The target is a ricin B lectin domain-containing protein from Actinoplanes.

Target sequence: MPRLPRVLAALVAGTTAFAPVPAPPPLHQGRVFTKADDTRCLTGGAVGALLSVRACDDQTPGQRWYQASTGALYNGLNCIRAEGALVRVAACNGGDPAQDWWFIEEIRSGRYGPCLTDEGDGTVRLQPCTWTLNQKWISSS

Starting nanobody, numbered sequentially rather than by an antibody scheme: QVQLVESGGGLVQVGGSLRLSCVVSGSIPSVYIVGWYRQAPGKRREMVADINFEDATFYAGSVKGRFTISRDNAKKTSYLQMNNVKPEDTGVYYCRLRSTGDYWGQGTQVTVSS

Modelled complex:
């Protein structure tokens, strides 16, 4: 959400009209892990792979995430897609609402959908949102 | 028919800086990742840094804070800025483009001397 700087009343609210901005930085990028455990990272893989959490390793390609401005969560060149309570890596499809993710701290499938949850056993599932640390995710490059 | 040509390698003193370039020729899809990898003698090729089509970046822990990956769309070029280089940064550096295909350059040698 853009902030309006304190400006003179006669000016447009401190807009950036005179200094066009390059493409905005990604909303989230890098490794993704819960606030409960920063040693295990959200892990995808090839198309069809189930989302999981595994030990963080910077040479593991399935642990590289990017959230596009469209809401899609990229795992490399692929995206993730909700399939009931499961989440799988899929070819990116901007028209697919199952690939629209709301990531602030929780990662929700859709605006009012369930929360991505680290189940504690290496599996990841969509569950009712409980505001627990295993549903609060951090991205760090 | 995508081709990648690395340049900018050479001899650099410990603590010094060097910038590698990777020029991509041919038709590139709109969704892609450009990466830099390196291989020291007797070791496996390892990822150093990636940058995607929207400038999301990823770094190996061993180079984070010292190396910066960037790209220039108009020139179809990726750069790896190497600062504060260490002896363990010695190796052959490869550019990689992933999209609908997976392409590698032939590499450029970086040698860090004390």

Nothing here has been measured in a lab: the structures and all changes in binding are computed predictions.

## Tyr32Met and Ile33Asn

What do Tyr32Met and Ile33Asn do to the binder's CDR1? Tyr32 grazes target Leu77, while Ile33 rests against target Gly76 and Leu77.

Predicted affinity falls sharply from the starting design, our first baseline, and no reliable binding pose emerges. Polar asparagine may be a poor partner for the leucine, though either edit could be responsible.

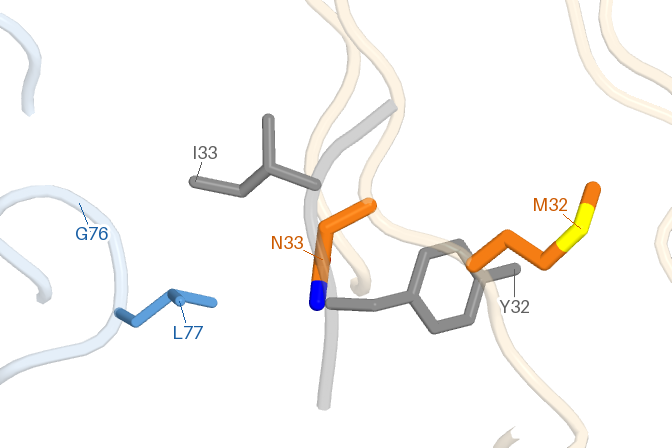
Ile33Asn and Tyr32Met near target Gly76 and Leu77, with old side chains gray, new ones orange and target residues blue. In every panel, a dashed line is a polar contact in that particular model; some don't hold up in repeat predictions, and the text doesn't count them.

## Phe53Met and Tyr59His

How does CDR2 respond to Phe53Met and Tyr59His? Phe53 lies against target Tyr74, and Tyr59 brushes target Arg31 and Asp58.

Predicted affinity falls. The pose shifts, Met53 finds no steady partner, and binder Glu54 loses its hydrogen bond to target Tyr66. A flexible methionine may not replace the contact between two aromatic rings.

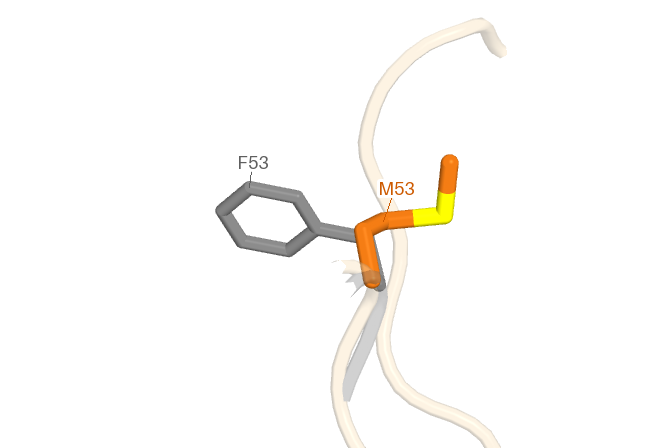
Phe53Met in the binder's CDR2.

## Tyr32Leu, Phe53His and Thr57Gly

What if Tyr32Leu, Phe53His and Thr57Gly come together? Tyr32 and Phe53 sit by target Leu77 and Tyr74, respectively, and Thr57's backbone hydrogen-bonds to target Gln29.

The result is a steep fall in predicted affinity, with no dependable pose. Histidine is more polar than phenylalanine and glycine loosens a backbone, so both could contribute.

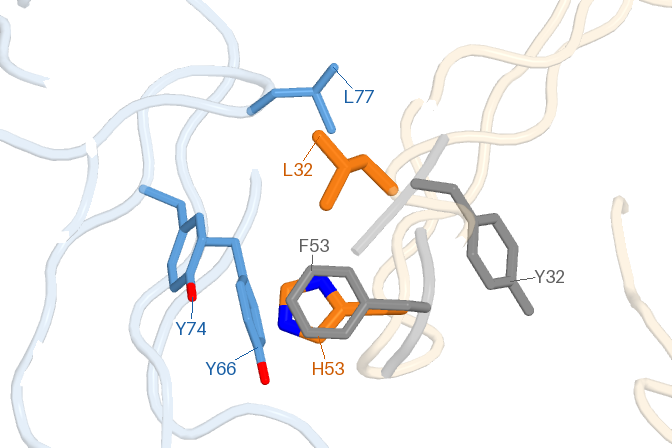
Phe53His and Tyr32Leu with target Tyr66, Tyr74 and Leu77.

## Thr57Val and Ser99Thr

What comes of pairing Thr57Val with Ser99Thr? Thr57 holds target Gln29 through its backbone, while Ser99 in CDR3 just reaches target Leu77.

Predicted affinity rises, and this variant becomes the baseline. Both positions keep their contacts, which leaves the gain unexplained. Valine does preserve threonine's branched shape, and a backbone bond needs no side-chain hydroxyl.

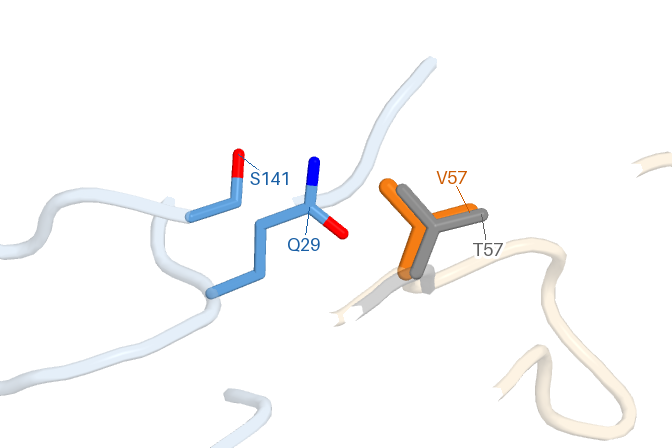
Thr57Val beside target Gln29 and Ser141.

## Asn52His and Glu54Thr

How do Asn52His and Glu54Thr play out around target Tyr66? Asn52 only skims that residue, whereas Glu54 leans on it.

Predicted affinity rises substantially, and both edits join the baseline. His52 nestles against target Tyr66 and Tyr74 and hydrogen-bonds to the backbone of target Gly76. Thr54 meets target Ala68 and Tyr74. Binder Asp50 also trades its salt bridge with target Arg64 for a hydrogen bond to Tyr66. A ring that can hydrogen-bond and a small neutral neighbor seem to suit this aromatic patch, though their contributions cannot be separated.

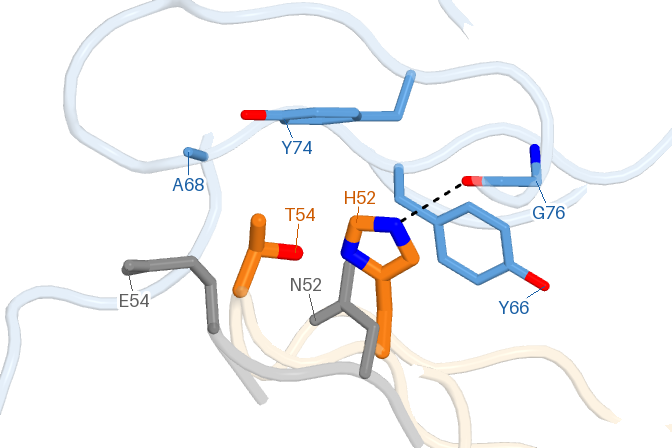
Glu54Thr and Asn52His among target Tyr66, Ala68, Tyr74 and Gly76.

## Val31Leu, Thr54Phe and Ala56Val

What does extra hydrophobic bulk from Val31Leu, Thr54Phe and Ala56Val do? Val31 grazes target Leu77, Thr54 touches target Ala68 and Tyr74, and Ala56 meets target Pro26, Gln29 and Tyr66.

Predicted affinity falls a long way. Phe54 adds contact with Tyr66 and Val56 keeps alanine's partners, but binder Asp50 and His52 lose their hydrogen bonds to the target. The larger side chains may push CDR2 out of position.

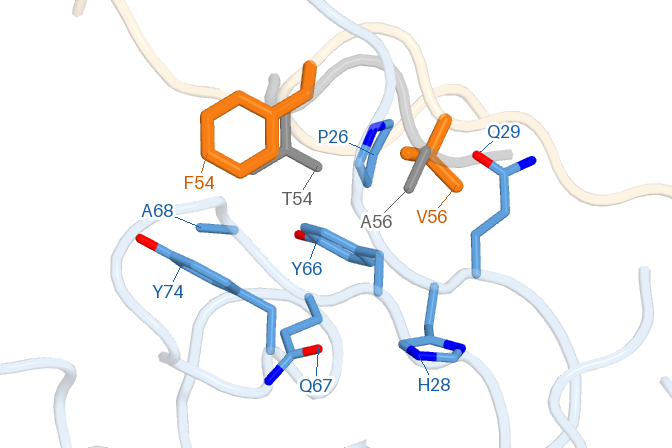
Ala56Val and Thr54Phe with target Pro26, Gln29, Tyr66, Ala68 and Tyr74.

## Ile33Leu, Asp50Ser and Ala56Pro

Where do Ile33Leu, Asp50Ser and Ala56Pro lead? Ile33 covers target Gly76 and Leu77, Asp50 hydrogen-bonds to target Tyr66, and Ala56 lies against the same tyrosine.

They bring a large fall in predicted affinity, and the binder cannot be placed with confidence. Serine may be too short for aspartate's bond, and proline may distort the backbone.

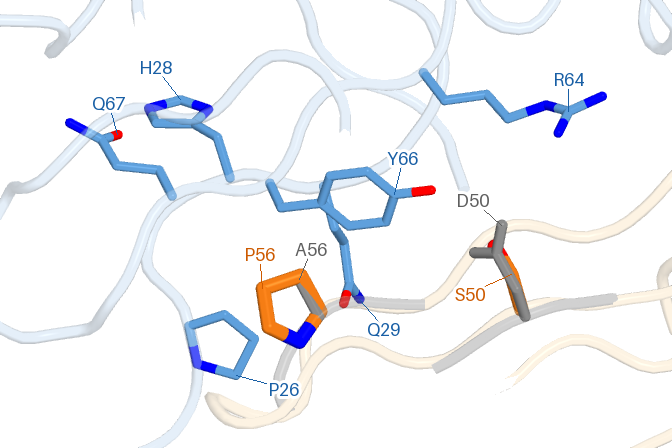
Ala56Pro and Asp50Ser near target Pro26, Gln29, Arg64 and Tyr66.

## Val31Lys, Tyr59Arg and Arg98Thr

What happens when Val31Lys, Tyr59Arg and Arg98Thr redistribute positive charge? Val31 and Arg98 lightly touch target Leu77. Tyr59 uses its backbone to bond with target Arg31 and Ser141, and also rests on Ser141.

This time predicted affinity rises, so the baseline takes all three edits. Arg59 keeps the Arg31 bond and hydrogen-bonds to the backbone of Ser141, while binder Val57 gains a backbone bond to that serine. Lys31 and Thr98 remain peripheral. Arginine's long hydrogen-bond donor may help secure the end of the target chain, but no variant tests it alone.

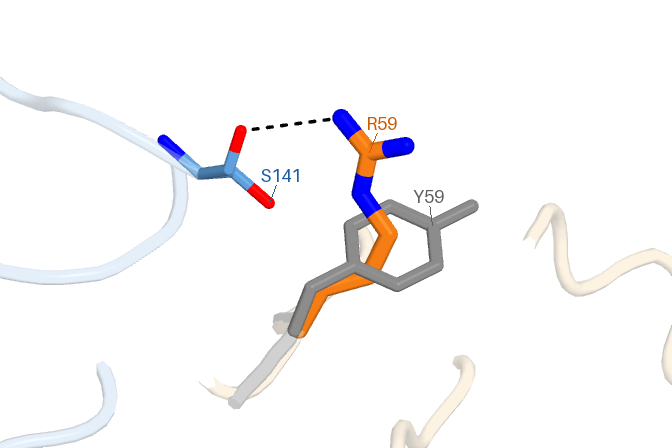
Tyr59Arg beside target Ser141.

## Thr54Gln and Arg59Gln

How does glutamine fare in Thr54Gln and Arg59Gln? Thr54 sits against target Ala68 and Tyr74, and Arg59 bonds to target Arg31 and Ser141.

Predicted affinity falls heavily. Gln54 switches to target Tyr66 and hydrogen-bonds there, while binder Asp50 leaves Tyr66 for target Arg64. Gln59 has no stable contact. The new bonds apparently cannot make up for those lost.

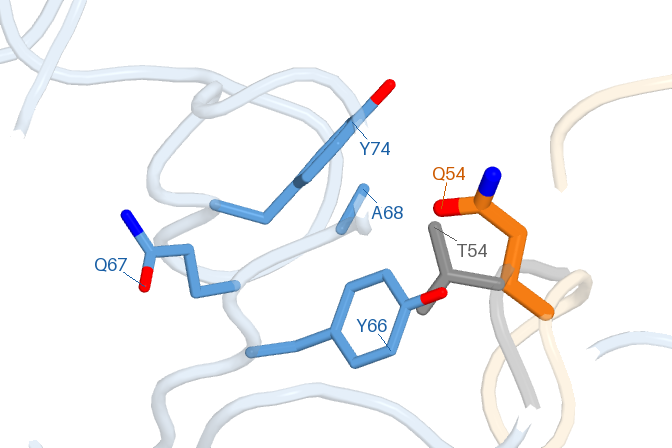
Thr54Gln with target Tyr66, Ala68 and Tyr74.

## His52Ser, Val57Thr and Phe58Gln

What is the effect of His52Ser, Val57Thr and Phe58Gln? His52 spans target Tyr66 and Tyr74, and Val57 bonds to target Gln29 and Ser141. Phe58 lies among target Gly30, Arg31, Asp58, Arg64 and Tyr66.

A sharp fall in predicted affinity follows, without a convincing pose. Losing two well-packed rings is the likelier cause, since the starting design docks with Thr57.

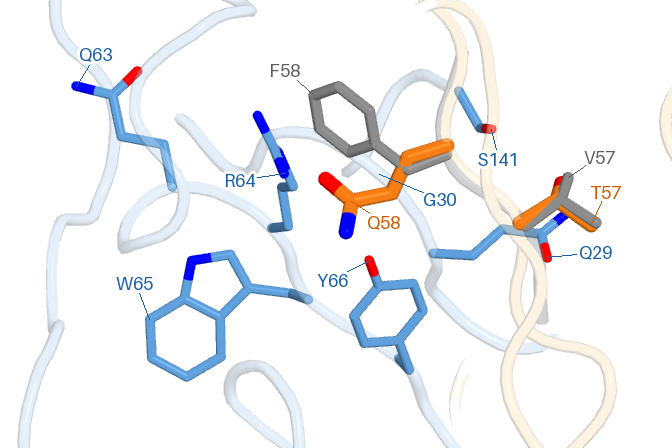
Phe58Gln and Val57Thr near target Gln29, Gly30, Arg64, Tyr66 and Ser141.

## Thr54His and Phe58Leu

What if Thr54His adds a ring while Phe58Leu removes one? Thr54 contacts target Ala68 and Tyr74, and Phe58 occupies the patch around target Gly30 and Arg64.

Predicted affinity falls steeply, and the pose is uncertain. Histidine may crowd its site, or leucine may be a poor substitute for a flat ring.

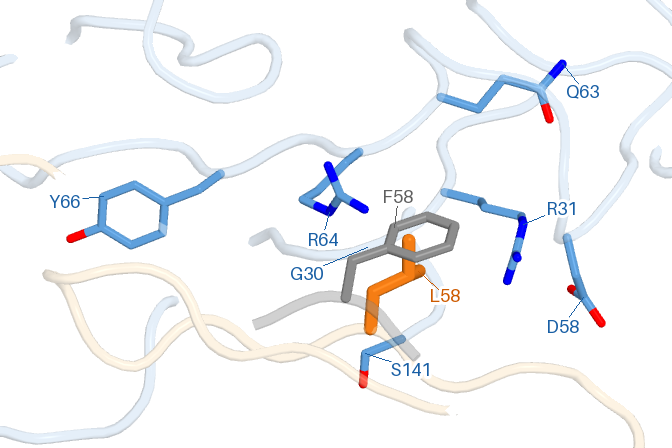
Phe58Leu among target Gly30, Arg31, Asp58, Arg64 and Tyr66.

## Lys31Tyr, Ala56Ile and Val57Ile

How does the binder take Lys31Tyr, Ala56Ile and Val57Ile? Lys31 brushes target Tyr74 and Leu77, Ala56 touches target Gln29 and Tyr66, and Val57's backbone bonds to target Gln29 and Ser141.

Its predicted affinity falls far below the baseline. Tyr31 stays marginal and Ile56 keeps the same partners, but Ile57 loses both backbone bonds. The added bulk plausibly holds this stretch away from the target.

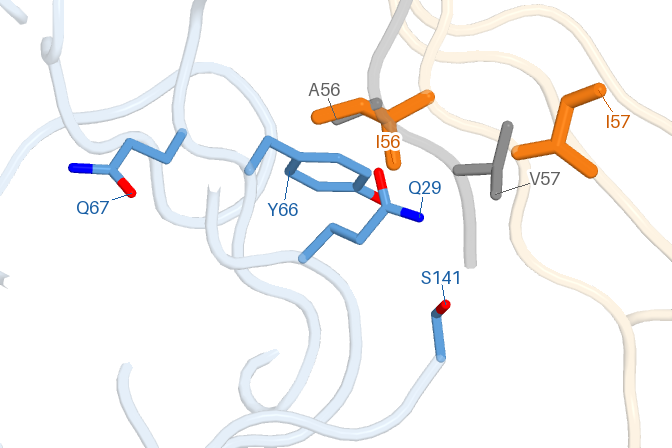
Ala56Ile and Val57Ile beside target Gln29, Tyr66 and Ser141.

## Phe58Leu and Arg59Lys

What about Phe58Leu with Arg59Lys? Phe58 contacts the patch around target Gly30 and Arg64, while Arg59 bonds to target Arg31 and Ser141.

The fall in predicted affinity is large. Leu58 still lies against the target, but Lys59 only grazes Ser141, and binder Met47 and Val57 lose their backbone bonds. Keeping hydrophobicity and charge seems insufficient here without the original shapes.

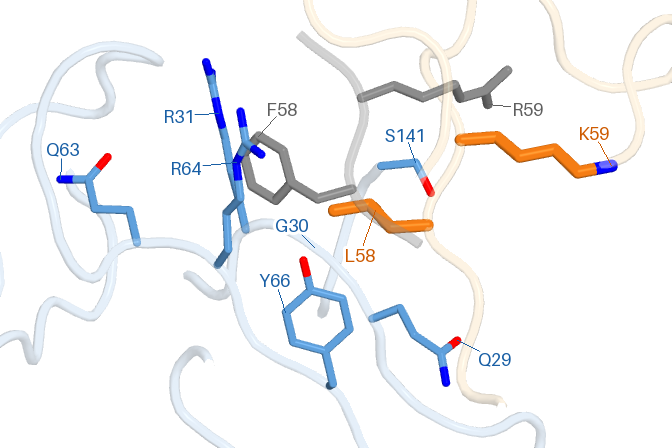
Phe58Leu and Arg59Lys with target Gly30, Arg31, Arg64, Tyr66 and Ser141.

## Asp50Tyr, Thr54Glu and Ala56Lys

What follows from Asp50Tyr, Thr54Glu and Ala56Lys? Asp50 and Ala56 both contact target Tyr66, and Thr54 meets target Ala68 and Tyr74.

Predicted affinity falls sharply, leaving no trustworthy pose to inspect. All three side chains grow, so crowding is a reasonable guess.

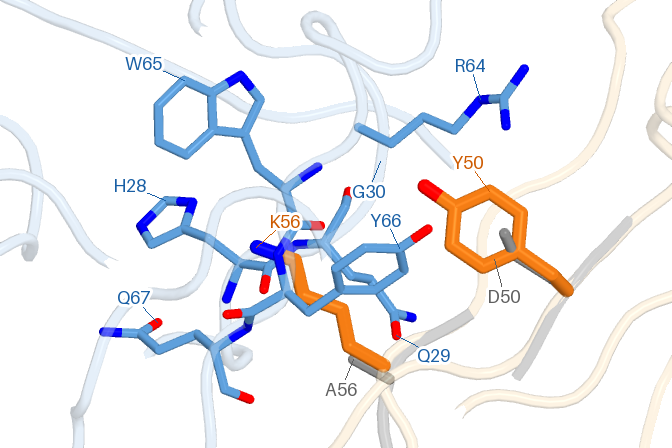
Asp50Tyr and Ala56Lys near target Gln29, Arg64 and Tyr66.

## Thr54Glu and Ala56Gly

How does Thr54Glu behave alongside Ala56Gly? Thr54 rests on target Ala68 and Tyr74, and Ala56 on target Gln29 and Tyr66.

The pair makes predicted affinity fall by a wide margin. Glu54 keeps threonine's partners, but Gly56 hardly reaches the target, and binder Val57 and Arg59 lose their bonds to target Ser141. A charge on a largely nonpolar patch, a missing methyl group, or both may be responsible.

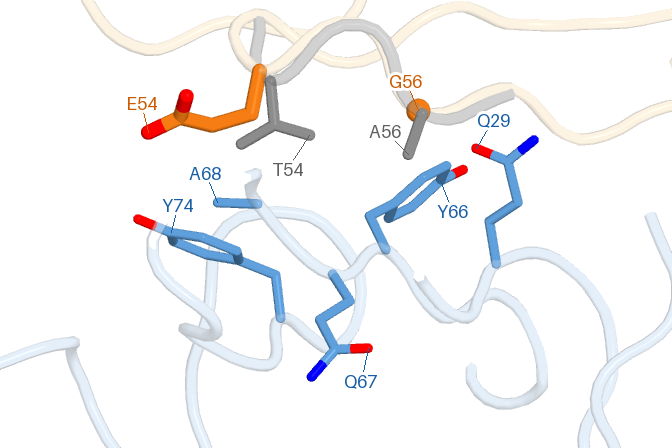
Thr54Glu and Ala56Gly with target Gln29, Tyr66, Ala68 and Tyr74.

## What this target wants

The best design carries Val31Lys, Asn52His, Glu54Thr, Thr57Val, Tyr59Arg, Arg98Thr and Ser99Thr. Its predicted affinity is far above that of the start, and its interface is modelled with confidence.

Final sequence: QVQLVESGGGLVQVGGSLRLSCVVSGSIPSKYIVGWYRQAPGKRREMVADIHFTDAVFRAGSVKGRFTISRDNAKKTSYLQMNNVKPEDTGVYYCRLTTTGDYWGQGTQVTVSS

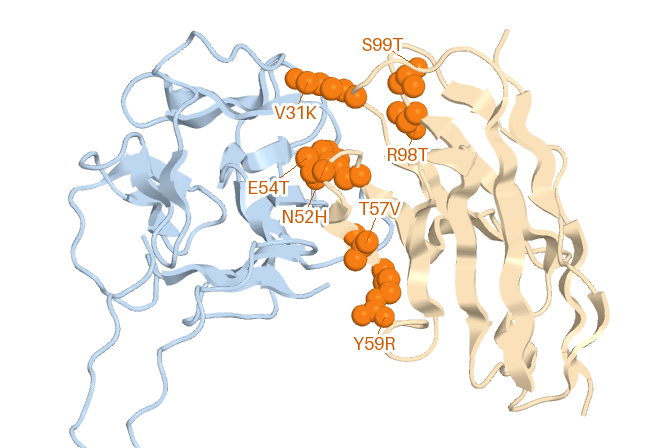
The final complex, with the target pale blue, the binder pale orange and side chains that differ from the start as orange spheres.

Every variant combines edits, so preferences at single positions are inferences. The predictions favor an interface carried by CDR2, with hydrophobic Ile33 supporting it at target Leu77. Around target Tyr66 and Tyr74, they favor a hydrogen-bonding ring at binder position 52, phenylalanine at 53 and a small neutral threonine at 54. Next come compact Ala56 and Val57, aromatic Phe58, and Arg59 reaching target Ser141.

Binder Asp50 appears best placed when it hydrogen-bonds to target Tyr66. Its salt bridge to target Arg64 looks attractive, but returns only in variants with much lower predicted affinity.

The predictions argue against enlarging binder positions 54, 56 and 57, introducing glycine at 56 or 57, or removing the rings at 52, 53 and 58. They also disfavor new contacts that come at the cost of CDR2's hydrogen bonds to target Gln29, Tyr66, Gly76 and Ser141.